An exposed β-strand poses a mixed chemical problem: its backbone needs hydrogen-bond partners, its nonpolar side chains need cover, and nearby polar groups need compensation for any water they lose. The site on this target, an S1 motif domain-containing protein from Nocardia, combines a valine-rich strand with glutamines and neighbouring charges. The binder is an 81-residue minibinder. All structures and outcomes here are computed, and none has been measured.

Target sequence: MSRTIRIPAAELADHVGESVVGYGTLTQAGVVQPGGDLVVAVFGVETNRREKSFTPGQLVELEVTE

Starting binder: SYTFRMNGLLGLTGVITVNDDGTIASMRVNARSPRERRVARRQRRRLKRELKAARGSRRRQHGVLFSVASDMADEIVRLRQ

Predicted structure:
Amino acid sequence: MSRTIRIPAAELADHVGESVVGYGTLTQAGVVQPGGDLVVAVFGVETNRREKSFTPGQLVELEVTE
Amino acid sequence: SYTFRMNGLLGLTGVITVNDDGTIASMRVNARSPRERRVARRQRRRLKRELKAARGSRRRQHGVLFSVASDMADEIVRLRQ
Repeated sequence: MSRTIRIPAAELADHVGESVVGYGTLTQAGVVQPGGDLVVAVFGVETNRREKSFTPGQLVELEVTE
Repeated sequence: SYTFRMNGLLGLTGVITVNDDGTIASMRVNARSPRERRVARRQRRRLKRELKAARGSRRRQHGVLFSVASDMADEIVRLRQ
């Protein structure tokens, strides 16, 4: 059983290894400061590796297991 | 200056700070072995070269920074597995 929480994309770096709804398992995350225009995230590994950027305030949904 | 902070799998963390002139102010990664340190040194040399080539474009410098950091993270995580 799982539920989701909504967080700003700027916080993704604290959640590597967790699943993001619509994107899959977060395997890398980084942000540039100051100016912080983009959060860069990597989902999956190897052949399923996908890169995606977000604005820092963009809300994303993390899957949480209770 | 600007700072790129990144995390990867298996406890990988890194922080890279670049001066406004495109030179590297600092680059830290939590390398745990001589092999991981060699990866970090090679990627630092690549970063220096590519930031110099991207001088004049903050956008391209950010792209270089992400590419280098991401490749370094992939390599180090593979060494930890």

The binder's first strand pairs with the target from Thr27 to Gln33, while its second helix meets target Gln28, Val40, Val42, Arg49 and Glu51. Each mutant is made from, and compared with, the best design so far, called the template.

## Mutant 1

A73N is predicted to bind worse. On the binder's second helix, Asn73 rests against target Gln28 as alanine does, but the backbone of binder Ser70 loses its hydrogen bond to that glutamine. The larger side chain may disturb a close fit.

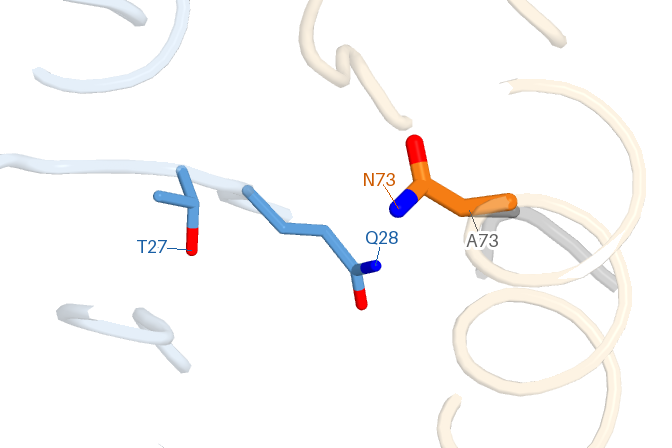
A73N beside target Thr27 and Gln28, with the old side chain gray, the new one orange and target residues blue. In every panel, a dashed line is a polar contact in that particular model; the text follows the consensus of the predictions, so the two can differ.

## Mutant 2

With S70K, predicted binding is weaker. Binder Ser70 hydrogen-bonds to target Gln28 and Arg49, whereas lysine reaches target Val42 and forms a salt bridge with Glu51. The new ion pair apparently does not repay the lost hydrogen bonds.

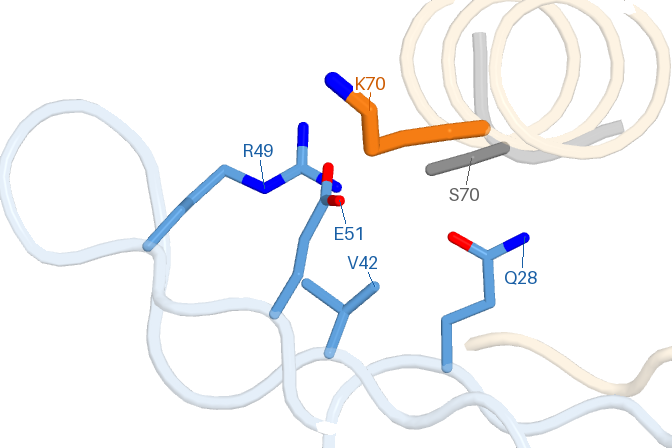
S70K with target Gln28, Val42, Arg49 and Glu51.

## Mutant 3

S70D has a negative predicted effect. Aspartate pairs with target Arg49 but lies near the like charge of Glu51, and both it and binder Asp74 lack the template's hydrogen bonds to target Gln28. Either charge at position 70 gives up that glutamine, suggesting a shared cause.

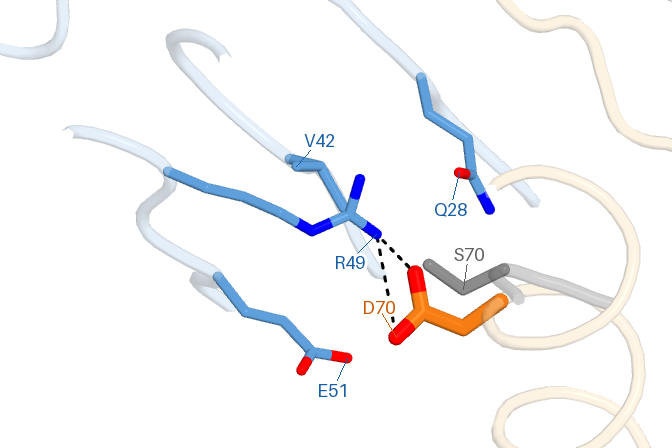
S70D among target Gln28, Val42, Arg49 and Glu51.

## Mutant 4

S1F+T3Y is less likely to bind, by the model. The binder's first residue still only grazes target Pro34. On the first strand, Tyr3 keeps threonine's backbone hydrogen bond to target Gln33 and adds packing against it. These contacts do not explain the decline.

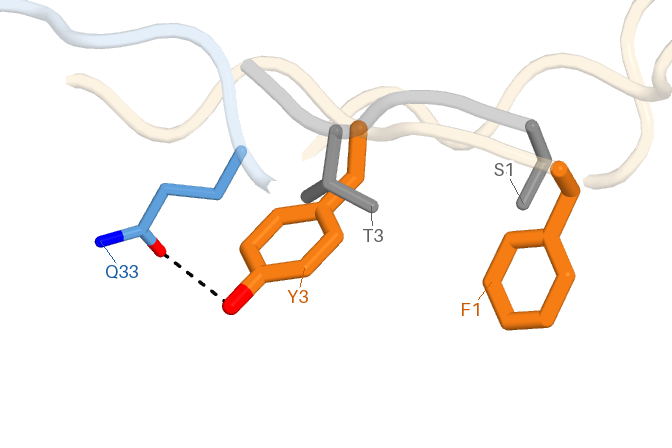
S1F+T3Y with target Gln33.

## Mutant 5

M6F+T13S+V77L leaves predicted binding about the same. Binder position 6 only brushes the target strand with either side chain, and positions 13 and 77 make no lasting contact. Binder Asn7 loses its hydrogen bond to the backbone of target Ala13 at no evident net cost. The template stays.

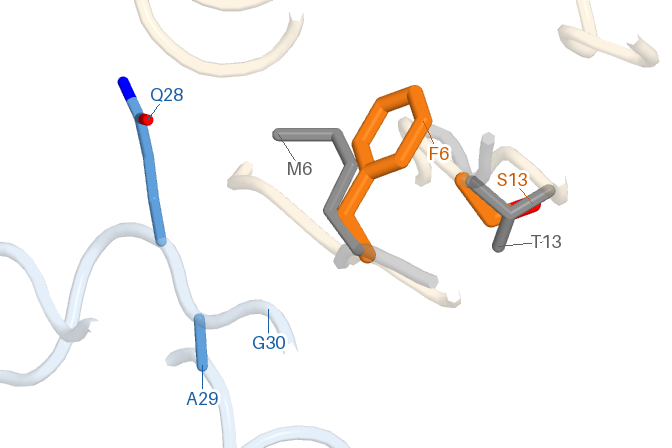
M6F+T13S with target Gln28, Ala29 and Gly30.

## Mutant 6

G8A is predicted to bind better. Glycine on the binder's first strand skims target Val16, Thr27 and Gln28, while alanine settles against Gln28. The methyl group probably adds packing and may also restrain a flexible backbone. This mutant becomes the template.

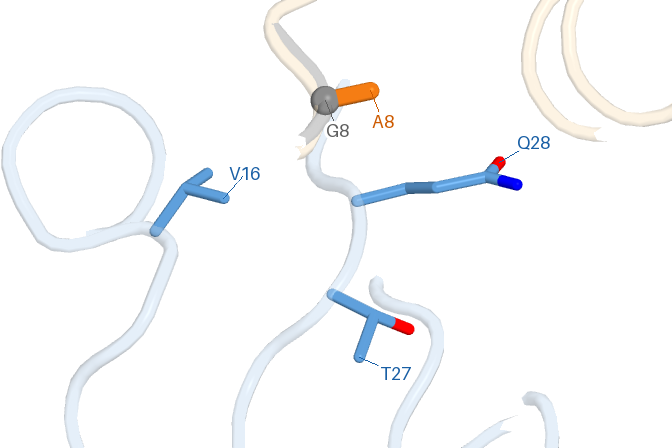
G8A beside target Val16, Thr27 and Gln28.

## Mutant 7

For S1D+F4Y+R5L, predicted binding is far weaker. In the template, binder Phe4 covers target Gly30, Val31 and Val32, and binder Arg5 pairs with the Val31 backbone. The mutant cannot be placed reliably. A hydroxyl on that nonpolar patch could be costly, but no single change is isolated.

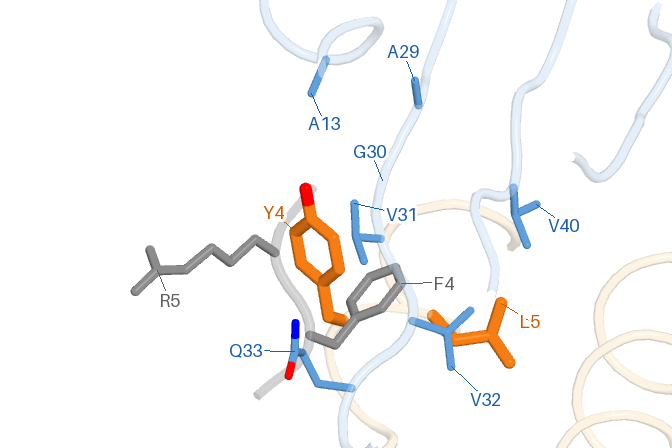
F4Y+R5L with target Ala13, Ala29 through Gln33, and Val40.

## Mutant 8

T3M+L9N is predicted to bind far worse, and its bound arrangement is uncertain. Binder Thr3 and Leu9 normally hold opposite ends of the strand pairing, with leucine against target Val16 and Thr27. Polar asparagine plausibly suits that surface poorly, though methionine may contribute too.

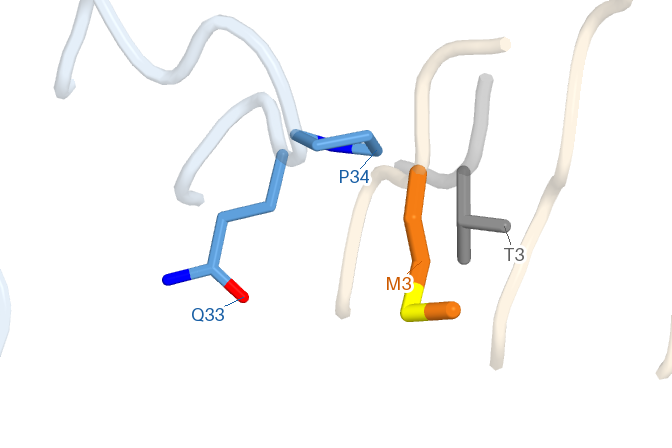
T3M near target Gln33 and Pro34.

## Mutant 9

The predicted effect of N7D+L9F+S70N is strongly negative, with no dependable structure of the complex. The changes alter binder Asn7 at target Ala13, binder Leu9 at target Val16 and Thr27, and binder Ser70 at target Gln28 and Arg49. Added charge, added bulk or both could be responsible.

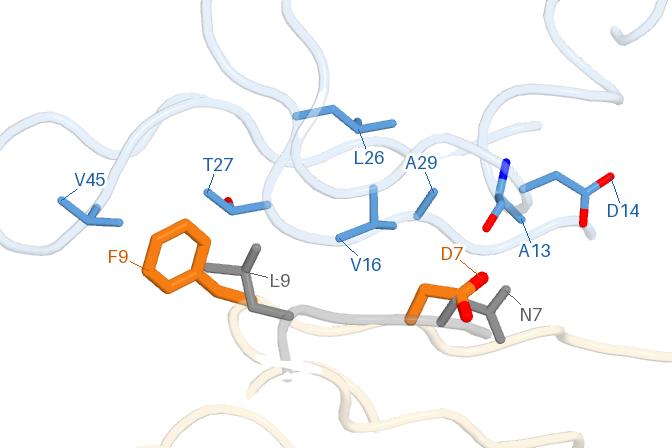
N7D+L9F with target Ala13, Asp14, Val16, Thr27 and Ala29.

## Mutant 10

F4W is far less likely to bind, by the model. Phenylalanine lies across target Gly30 to Val32, whereas the tryptophan mutant finds no convincing placement. This lone change shows that binder position 4 is sensitive, probably because the larger indole does not fit against the strand.

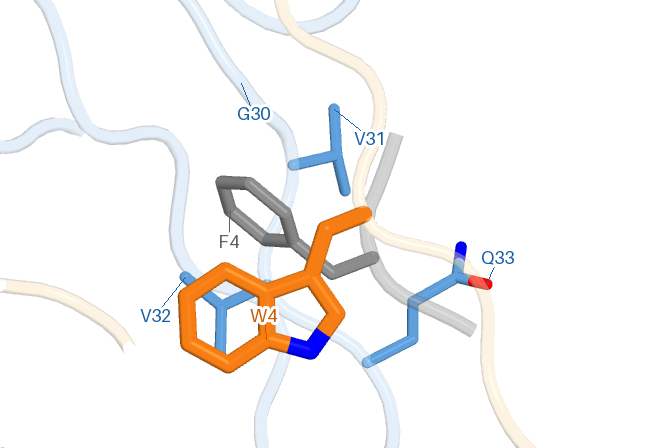
F4W with target Gly30 through Gln33.

## Mutant 11

F4L+M6R+F66L makes predicted binding much weaker, and its contacts cannot be assigned. Binder Phe4 and Phe66 share target Val32 in the template, with Phe66 also reaching target Val40. Shrinking both may loosen this cluster, or the new charge at binder position 6 may interfere.

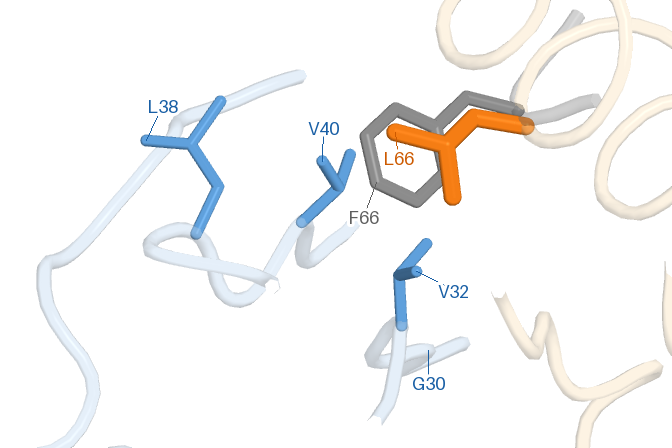
F66L overlaid on the template's pose, with target Gly30, Val32, Leu38 and Val40.

## Mutant 12

F4D+R5K+F66G is predicted to bind much worse, again without a trustworthy placement. Lysine conserves the charge at binder position 5, but the rings covering the target's valines give way to a carboxylate and a bare backbone. Lost hydrophobic cover is a likely explanation.

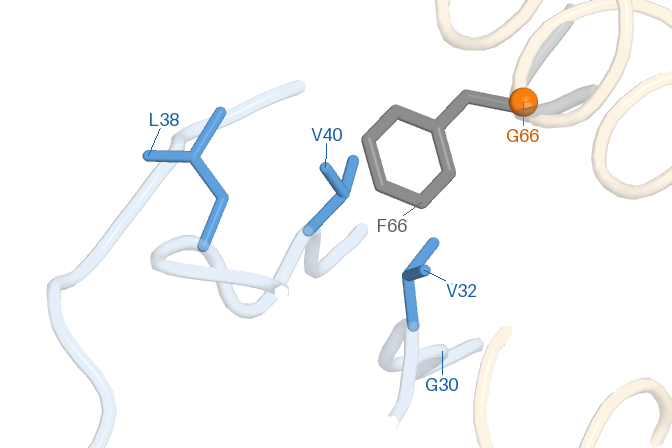
F66G overlaid on the template's pose, with target Gly30, Val32, Leu38 and Val40.

## Mutant 13

A40V+F66I has a positive predicted effect. Binder Ile66 keeps target Val40 but leaves Val32, and position 40 on the binder's first helix has no stable target contact. Binder Asp71 gains a salt bridge to target Arg49, while binder Asp74 trades its hydrogen bond to target Gln28 for one to the Glu46 backbone. The second helix may sit more favorably, though neither change alone can be credited. Both enter the template.

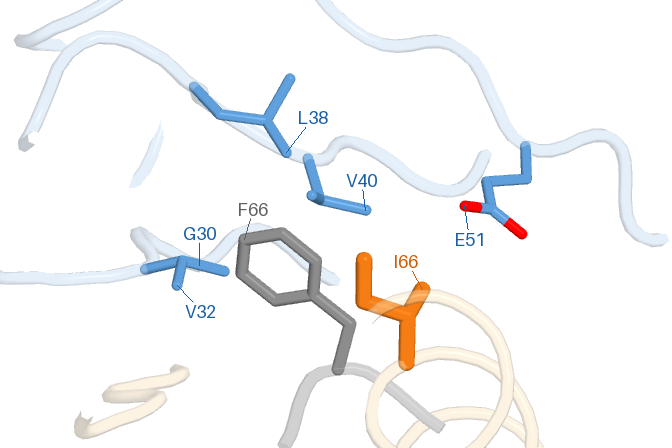
F66I with target Val32, Leu38, Val40 and Glu51.

## Mutant 14

With S1V+M6V+D74Q, predicted binding is far weaker. Binder Gln74 still touches target Arg49 but lacks aspartate's salt bridge and its hydrogen bond to target Glu46. Binder Asp71 also loses its salt bridge, and target Gln28 gains contact with binder Val6 while losing Ala73 and the Ser70 backbone. Neutralizing position 74 may unsettle this network, although the valines could share the blame.

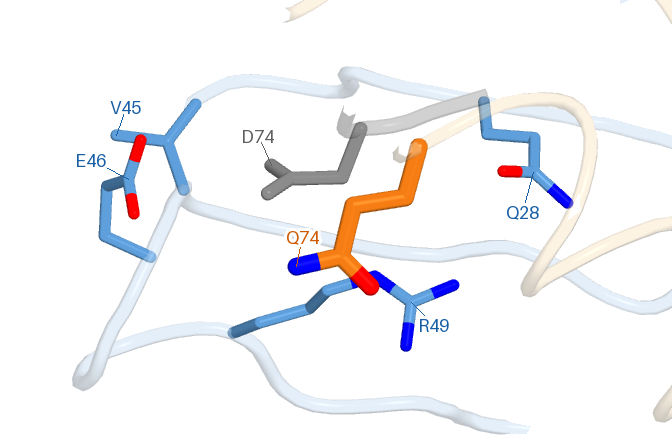
D74Q with target Gln28, Val45, Glu46 and Arg49.

## Mutant 15

F4L+G14I+I66F is more likely to bind, by the model. Binder Leu4 covers target Gly30 to Val32 without reaching Val40, which the restored binder Phe66 contacts. Binder Tyr2, Asn7 and Asp74 regain interactions with target Val32, Ala13 and Gln28, respectively, while the binder's Ala8 packing, Asp71 salt bridge and hydrogen bond to target Glu46 lapse.

Binder Ile14 makes no steady target contact but might stabilize the second strand. Leucine at position 4, also present in mutant 11, thus appears acceptable in this company. All three changes carry forward.

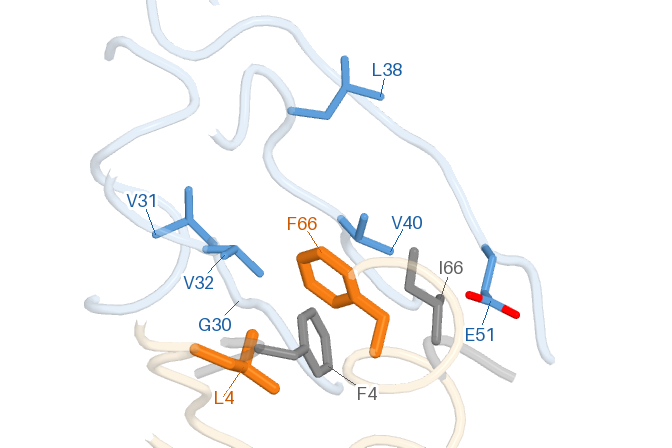
F4L+I66F with target Gly30 through Val32, Leu38 and Val40.

## Mutant 16

R5M+F66I is predicted to bind about as well as the template, which is kept. Binder Met5 preserves the hydrogen bond to target Val31, as expected of a backbone interaction. Binder Ile66 touches target Val32 as well as Val40, perhaps offsetting lost packing on target Gly30 and Ala13.

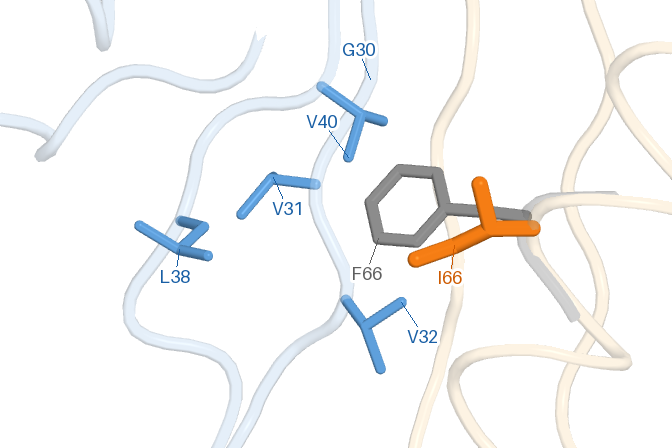
F66I with target Gly30 through Val32, Leu38 and Val40.

## Mutant 17

The predicted effect of N7G+G22A is roughly neutral. Binder Gly7 gives up target Ala13 but still pairs with the Ala29 backbone, and binder loop position 22 has no persistent contact. Elsewhere, binder Met6 gains target Gly30, while some contacts with target Gln28 and Glu46 disappear. The asparagine side chain seems dispensable here. Neither change is kept.

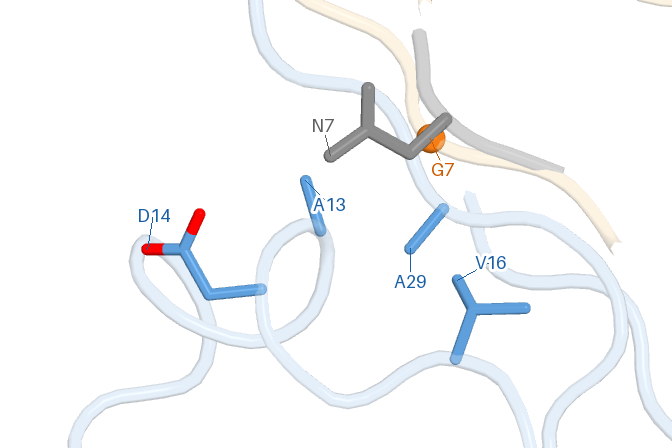
N7G with target Ala13, Asp14, Val16 and Ala29.

## Mutant 18

L4F+L9P is predicted to bind far worse. Binder Pro9 still meets target Val16 and Thr27 but loses the backbone hydrogen bond to Thr27, and binder Phe4 misses target Val31. The binder's Ala73 packing and Arg78 salt bridge also go. Proline lacks an amide hydrogen and suits strands poorly, making it the likelier cause, though it is not tested alone.

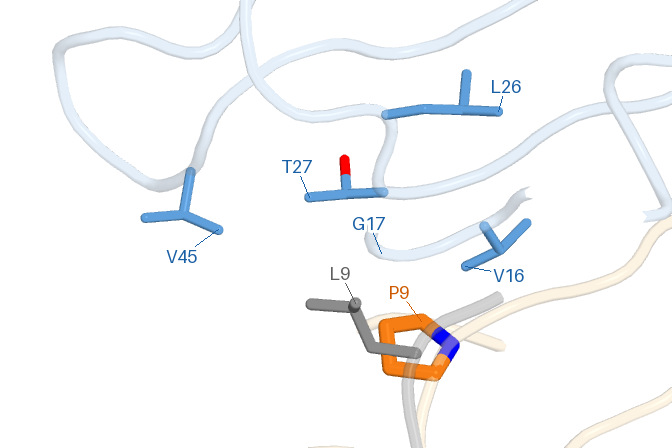
L9P with target Val16, Gly17, Leu26, Thr27 and Val45.

## The best design

Mutant 15 ranks best and is predicted to bind far better than the start, from which it differs by F4L+G8A+G14I+A40V.

Final binder: SYTLRMNALLGLTIVITVNDDGTIASMRVNARSPRERRVVRRQRRRLKRELKAARGSRRRQHGVLFSVASDMADEIVRLRQ

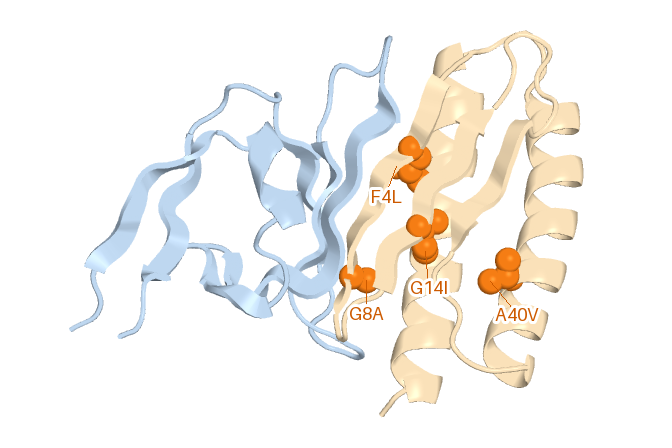
The final complex, with the target pale blue, the binder pale orange and side chains that differ from the start as orange spheres.

## What this target wants

The predictions favor a binder strand whose positions 3, 5, 7 and 9 pair through the backbone with target Gln33, Val31, Ala29 and Thr27. Side chains at 5 and 7 have some freedom. Nonpolar cover comes from leucine or phenylalanine at 4, leucine at 9, and phenylalanine or isoleucine at 66, with binder Tyr2 and His62 against target Val32. Alanine is preferred over glycine at binder position 8.

On the binder's second helix, the predictions favor serine at 70, alanine at 73 and aspartate at 74 around target Gln28 and Arg49, with binder Arg78 pairing with target Glu46. They disfavor tryptophan at 4, lysine or aspartate at 70, and asparagine at 73. Less certainly, since these come in combinations, they argue against polar groups at 4, asparagine or proline at 9, and removing the charge at 74.